The target is a surface-adhesin protein E-like domain-containing protein from Nostoc linckia.

Target sequence: MSVIAWSFFSFSAWGQRPQENRFLEVANGQNGDRVYVQLDSIKKRNRYGENKVYFSQITLYGQMQLNKSIKSSSSYTADCNNQTLTLHRYATYDASNKLLFNVYYGTPSTPNPPTQKVATDTVGYASWQYVCKQSNEGRR

Starting nanobody, numbered sequentially along the chain: QVQLQESGGGLVQPGGSLRLSCAASGTMSNLIMVGWYRQAPGKERELVASIDLNGKAYYAESVEGRFTISRDNVKNTLYLQMNSLKPEDTAMYYCRDIILDSWGQGTQVTVSS

Predicted starting complex, target first:
């Protein structure tokens, strides 16, 4: 049985703040995917009665993608009034954390970030619901 | 709301061909990373072909050289051309938008003499 060798470098463990929970699993996709919201990325962006929340998420794929990606990272704006997600960036990585695919919107080559309405039974809705609920409860 | 709708399945003899279509409809459909999955009875669903927004296609080893994935960005439609079909290709075929985890209802492909 191989375990992480924490004991070899435990000398600095005390005196550091407790590791914050930086990711929360909000959904499982049908194909074994696990979706995590990055908690320290959540930012409320209000203007003129709008209720919008920026956030990032990680998806761990249940099955390796054909380009060898095992996970993705993405950034969204949730519109809490209209139940939509707008995708700003999507990137995928292999098991060695090598970037395999990347798209970034809001540039001359990809100027129009896609926006979609999220249905209640989808992975996207789980992320949307979480960040919009947190924004309402923690208004400050 | 994005809806995916597959069509084009059916019964075909070994060595035959079928072309599957997946139409995406709804408010905004984003075919950044989309693919065809299949599920045979008693087996887990597997990804057989995918294509990114730049048109780069990827294939499972079991179908490479026989299947061709393509996309029509104007019609927002994904295609799977299946040639040289084998009985092992018998399965329910599903279209998926991988980013959204959106799935169609599936179309049955049966390869049988």
């Amino acid at each position: 049985m191989s375990v992480i060798a924490w004991s070899f470098f435990s000398f600095s463990a005390w005196g550091q703040r407790p590791q914050e929970n930086r990711f929360l699993e909000v959904a499982n996709g049908q194909n074994g995917d696990r979706v995590y919201v990055q908690l320290d990325s959540i930012k409320k962006r209000n203007r003129y009665g709008e209720n919008k929340v920026y956030f990032s998420q990680i998806t761990l794929y249940g099955q390796m993608q054909l380009n060898k990606s095992i996970k993705s990272s993405s950034s969204y704006t949730a519109d809490c009034n209209n139940q939509t997600l707008t995708l700003h960036r999507y990137a995928t990585y292999d098991a060695s954390n090598k970037l395999l695919f990347n798209v970034y919107y809001g540039t001359p080559s990809t100027p129009n970030p896609p926006t979609q309405k999220v249905a209640t039974d989808t992975v996207g809705y789980a992320s949307w619901q979480y960040v919009c609920k947190q924004s309402n409860e923690g208004r400050r | 709301q994005v809806q995916l709708q597959e069509s084009g399945g059916g019964l075909v003899q070994p060595g035959g061909s079928l072309r599957l279509s997946c139409a995406a409809s709804g408010t905004m459909s984003n075919l950044i990373m989309v693919g065809w999955y299949r599920q045979a009875p008693g087996k887990e669903r597997e990804l057989v072909a995918s294509i990114d927004l730049n048109g780069k296609a990827y294939y499972a080893e079991s179908v490479e050289g026989r299947f061709t994935i393509s996309r029509d960005n104007v019609k927002n439609t994904l295609y799977l051309q299946m040639n040289s079909l084998k009985p092992e290709d018998t399965a329910m075929y599903y279209c998926r938008d991988i980013i959204l985890d959106s799935w169609g209802q599936g179309t049955q492909v049966t390869v049988s003499s």

Every structure and outcome here is a model's prediction, not a lab measurement.

## Variant 1: CDR2 and CDR3 together

Under L53P+Y58F+I98N+I99T, predicted affinity falls sharply, so the starting design remains the template, the best design so far. Binder P53 loses target V103, and T99 only grazes target Y90, where isoleucine packed. Binder F58 keeps tyrosine's partners, while N98 hydrogen-bonds to target Q65. Thinner hydrophobic packing may outweigh that new bond, though no single edit can be blamed.

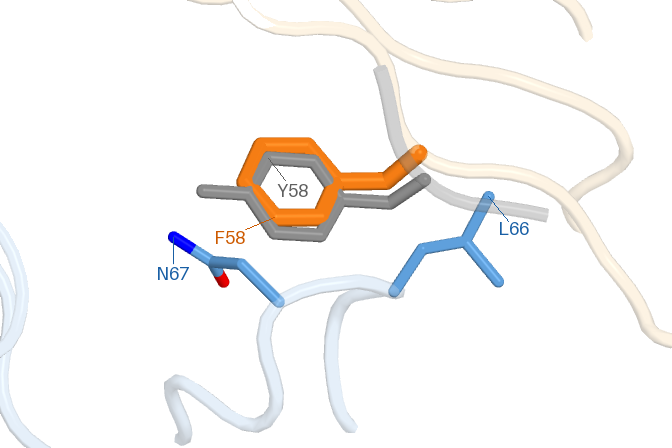
Y58F beside target L66 and N67, with the old side chain in gray, the new one in orange and target residues in blue. Dashes in these pictures mark polar contacts in a single prediction; some don't hold up in repeat predictions, and the text doesn't count them.

## Variant 2: Edits in all three loops

Per the model, M33S+Y58F+I99M+D101A probably lowers affinity. Binder M99 adds target Y76 and a backbone hydrogen bond with V123, while A101 trades its bond to target Q30 for one to D121. Binder F58 keeps its neighbors. However, the short S33 no longer reaches target F101, and binder R96 loses its salt bridge with target D33, losses that plausibly exceed the gains.

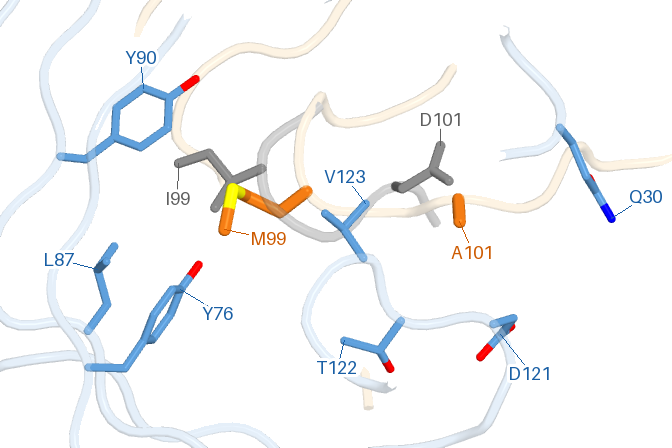
D101A and I99M among target Q30, Y76, Y90, D121 and V123.

## Variant 3: Tyrosine at 101

In this model, D101Y appears to leave the nanobody worse at binding. The CDR3 aspartate sits near a like charge, target D33, but also hydrogen-bonds to the backbone of target Q30 and rests against G29 and V123. Tyrosine finds no stable partner, and binder I32, M33 and L53 slip off target F101. The aspartate's contacts seem worth any repulsion.

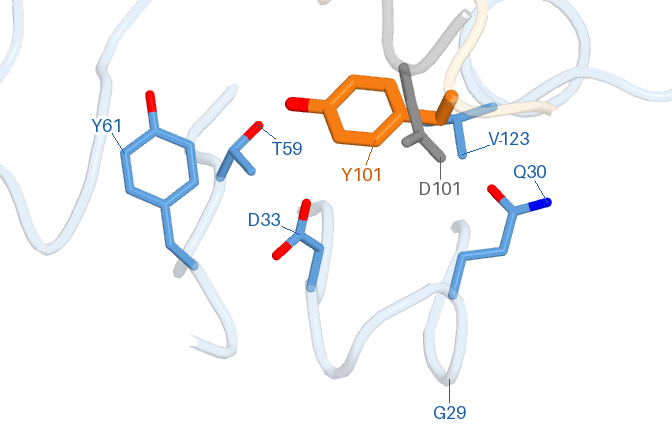
D101Y near target G29, Q30, D33 and V123.

## Variant 4: CDR1 and CDR2 together

Grafting M33T+S50R+L53Y+Y59E onto the template greatly loosens its predicted grip. In the template, binder M33 and L53 lie against target F101, while S50 and Y59 skim target L66. New charges beside that leucine could be costly, but the model cannot place this variant reliably, so the cause stays open.

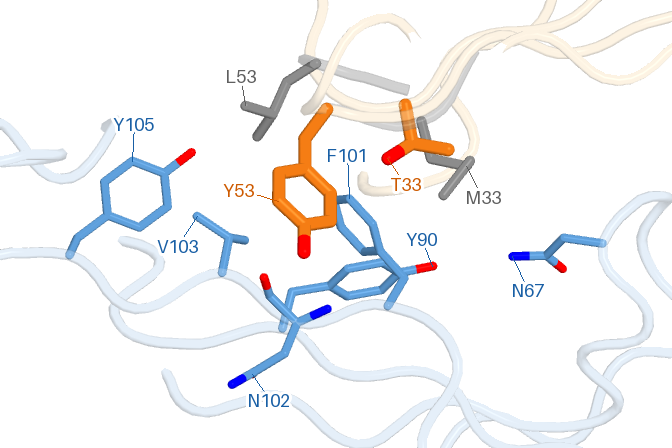
L53Y and M33T laid onto the template's pose, near target Y90, F101 and V103.

## Variant 5: Phenylalanine at 100

Under L100F, computed affinity goes up, and this variant becomes the template. The CDR3 leucine packed against target Q116. Phenylalanine keeps that contact and also reaches target Y76, while binder D97 gains a hydrogen bond to Q116. The broader ring probably spans this patch better, giving the target's tyrosine an aromatic partner.

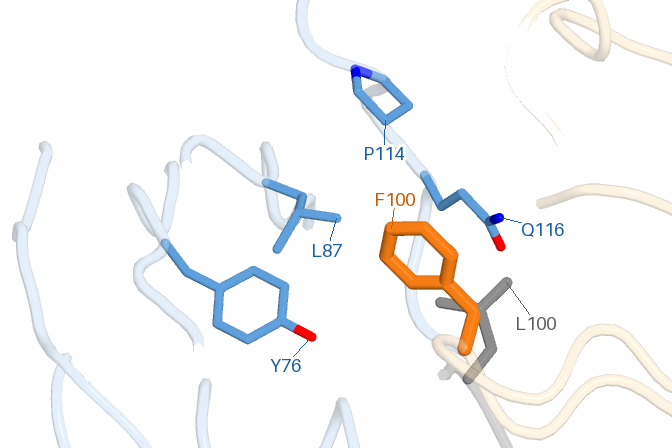
L100F among target Y76, L87, P114 and Q116.

## Variant 6: Smaller side chains in CDR3

Per the model, I99V+F100S probably boosts affinity, and both edits carry forward. Binder V99 still meets target Y90, but S100 gives up the ring's contacts with target Y76 and Q116. Elsewhere, binder I98 settles against target Q65 and D101 against target G29, while hydrogen bonds to target Q30 and Q116 and a contact with V103 disappear. The loop may sit more comfortably, but the contacts do not clearly explain the gain.

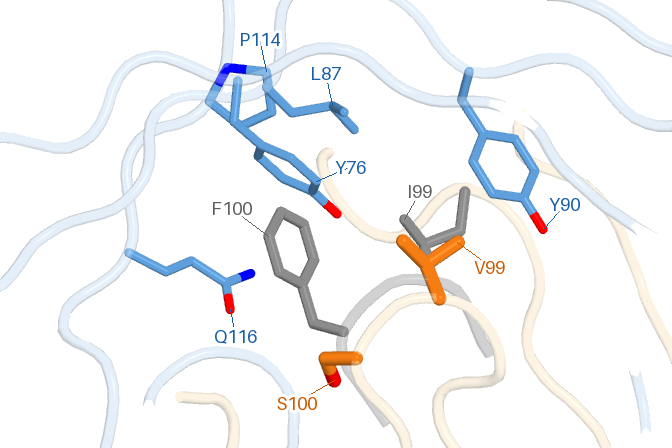
F100S and I99V beside target Y76, Y90, P114 and Q116.

## Variant 7: Phenylalanine at 33

In this model, M33F appears to make the nanobody a much poorer binder. In the current template, this CDR1 methionine only brushes target N67. A rigid ring may be harder to accommodate among these particular neighbors than a flexible chain, although there is no dependable pose to check that against.

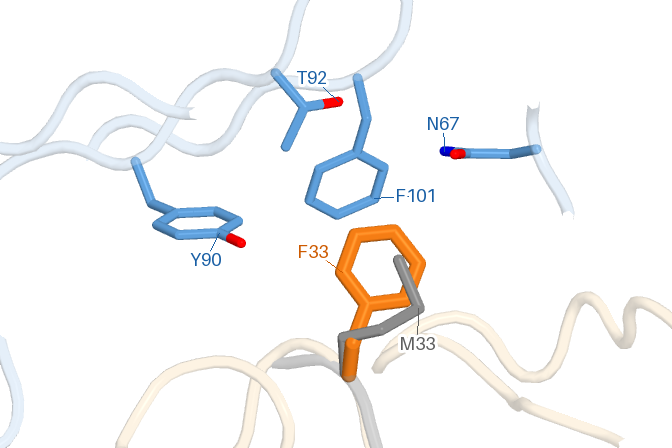
M33F laid onto the template's pose, near target N67, Y90, T92 and F101.

## Variant 8: CDR2 edits and a longer acid

Adding D52S+L53P+Y58F+D101E to the template weakens its modelled hold considerably. Every edit alters an existing contact: binder D52 and L53 with target F101, Y58 with target L66 and N67, and D101 with target G29 and Q30. The variant's placement is too uncertain to say which matters most.

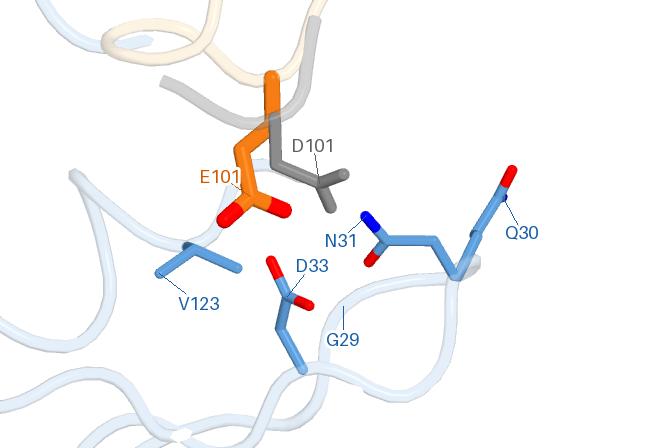
D101E near target G29, Q30, N31 and D33.

## Variant 9: One hydroxyl at 58

Under Y58F alone, expected affinity drops steeply. The CDR2 tyrosine lies against target L66 and N67, and phenylalanine removes only its hydroxyl, yet the model no longer settles on a binding arrangement. The template shows no hydrogen bond from that hydroxyl to the target, so the contacts leave this result unexplained.

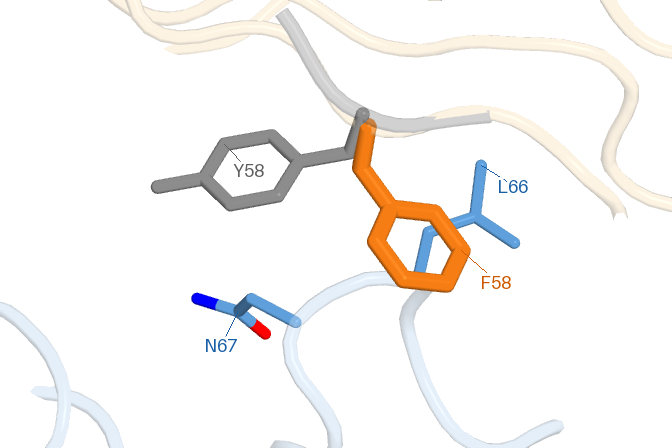
Y58F laid onto the template's pose, beside target L66 and N67.

## Variant 10: Charge and shape across the loops

Per the model, N30D+N54Y+Y58M+R96T probably cuts affinity severely. In the template, binder N30 meets target P114, N54 grazes target F101, and Y58 covers target L66 and N67. Binder R96 forms a salt bridge with target D33, which threonine cannot supply. That is a plausible cost, but with several edits and no trustworthy pose it remains a guess.

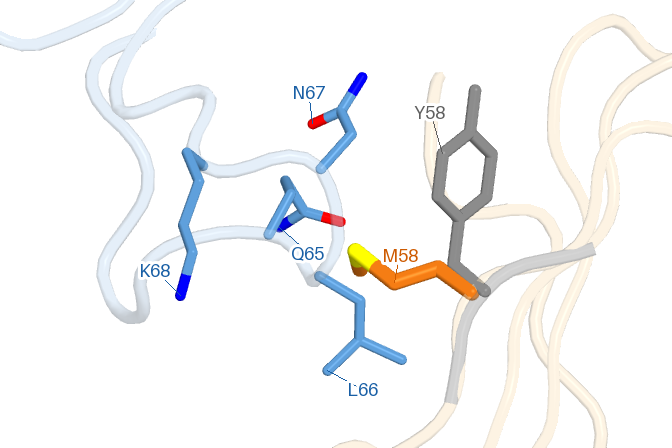
Y58M laid onto the template's pose, beside target Q65, L66, N67 and K68.

## Variant 11: A proline and three phenylalanines

In this model, I32P+M33F+Y58F+S100F appears to leave the nanobody better at binding, making it the new template. Binder P32 keeps target Y90 and F101 and exchanges V103 and Y105 for L87. Binder F33 joins it against Y90 and F101, F58 stays on target L66 and N67, and F100 engages target Y76, P114 and Q116. Binder N30 also gains hydrogen bonds to target Y105 and N112.

M33F and Y58F each fare badly alone, so context matters. Proline may shape CDR1 to suit the neighboring ring, or F100 may anchor the whole arrangement, but this variant cannot separate those effects.

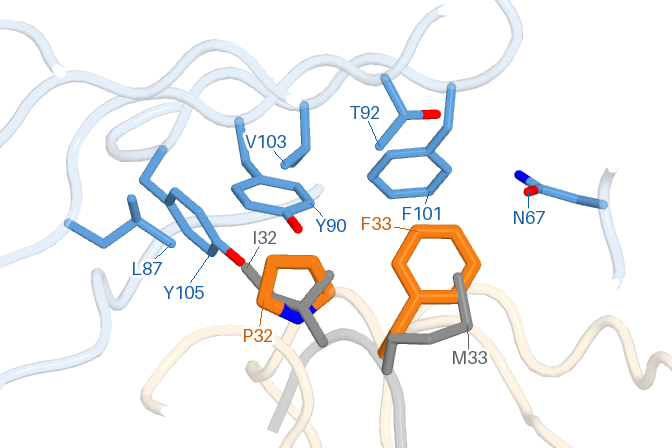
I32P and M33F among target L87, Y90, F101, V103 and Y105.

## Variant 12: Aspartate at 100

Putting F100D into the template loosens its predicted grip dramatically. The ring's packing against target Y76, P114 and Q116 is gone, and the nanobody adopts a different pose. There, binder D100 forms salt bridges with the target's R45 and R47, close to its acidic E50. These new charge pairs apparently do not make up for leaving the original arrangement.

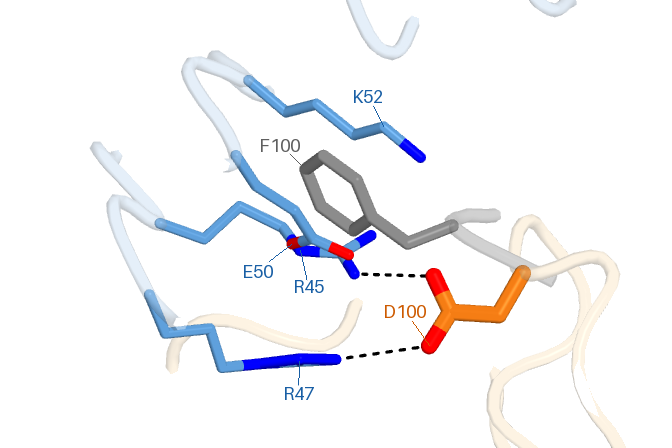
F100D near target R45, R47, E50 and K52, with the template laid onto the variant's pose.

## Variant 13: Threonine at 100

Under F100T, modelled affinity plunges, and no reliable pose emerges. Threonine is uncharged, but probably too short to stretch from target Y76 to P114 and Q116. Since an earlier template tolerates serine here, reliance on the ring seems to depend on the surrounding edits.

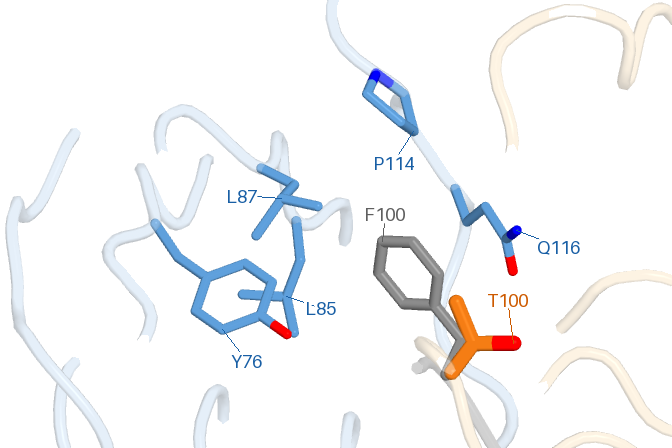
F100T laid onto the template's pose, near target Y76, P114 and Q116.

## Variant 14: Longer side chains at 31 and 50

Per the model, L31M+S50R probably lowers affinity by a wide margin. In CDR1, M31 keeps target P114 and adds Q116. In CDR2, R50 hydrogen-bonds to target Q65, where serine only skimmed L66, while framework W103 loses target N31. Fitting a bulky charge into the interface may be expensive, but the contacts hardly account for so large a drop.

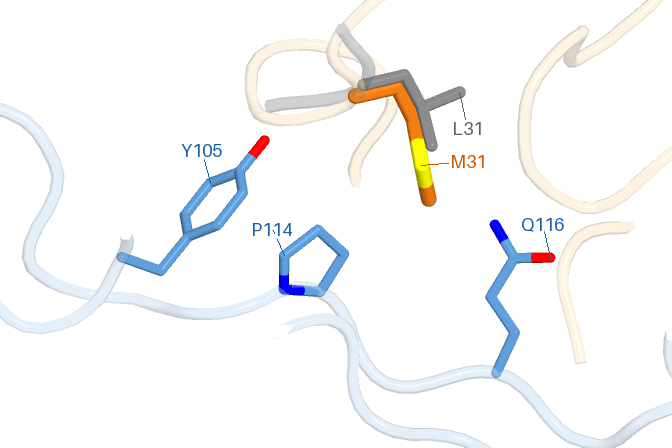
L31M beside target Y105, P114 and Q116.

## Variant 15: Three tyrosines and an isoleucine

In this model, N30Y+F33Y+S50I+F100Y appears to leave binding far weaker. Binder Y33 hydrogen-bonds to target N67, I50 meets target L66 and N67, and Y100 bonds to the target backbone at L85, L87 and P114. Binder Y30, however, loses asparagine's bond to the backbone of target N112. That loss may matter, and the added hydroxyls may not recover the cost of shedding water.

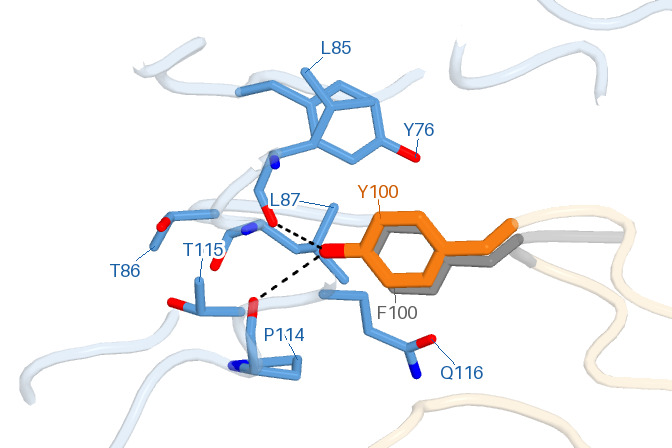
F100Y among target Y76, L85, L87, P114 and Q116.

## Variant 16: Rings at 30 and 98

Grafting N30F+I98Y onto the template greatly weakens its computed grip. Binder F30 spreads across target Y105 and the loop from T110 to P114, but cannot make asparagine's hydrogen bond to N112. Binder Y98 scarcely reaches the target, and D97 loses its bond to target Q116. Broader packing seems a poor exchange for these polar links.

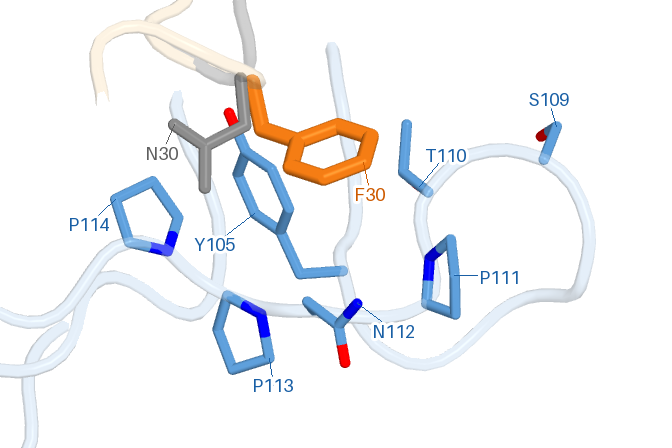
N30F beside target Y105, T110, P111, N112 and P114.

## The final design

Variant 11 is the best overall, with a confidently modelled interface and far better predicted binding than the start. Relative to the starting nanobody, it carries I32P+M33F+Y58F+I99V+L100F.

Final sequence: QVQLQESGGGLVQPGGSLRLSCAASGTMSNLPFVGWYRQAPGKERELVASIDLNGKAFYAESVEGRFTISRDNVKNTLYLQMNSLKPEDTAMYYCRDIVFDSWGQGTQVTVSS

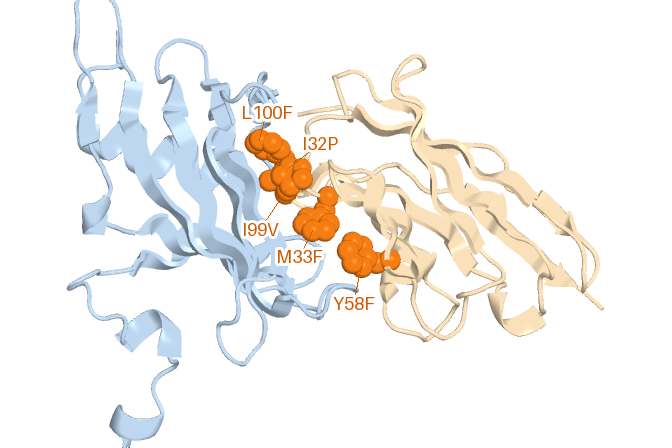
The final complex, with the target in pale blue, the binder in pale orange and side chains that differ from the start as orange spheres.

## What this target wants

The predictions favor nonpolar side chains against the aromatic residues of the target's strands: binder P32 and F33 on target Y90 and F101, a compact V99 on Y90, and F100 across target Y76, P114 and Q116. Binder L47 and F58 cover the target loop around L66. F33 and F58 are favored only as part of the combination with P32 and F100.

Around this packing, the favored design keeps specific polar links: binder N30 to the backbone of target N112, R96 to target D33, D97 to target Q116, and D101 to the backbone of target Q30.

The predictions argue against tyrosine at binder position 101 and, in the final setting, a small polar or acidic residue at 100. Rings at 30, arginine at 50 and proline at 53 appear only in losing variants, though always alongside other edits. Extra contacts alone are no guarantee of better predicted binding, especially when they displace existing ones.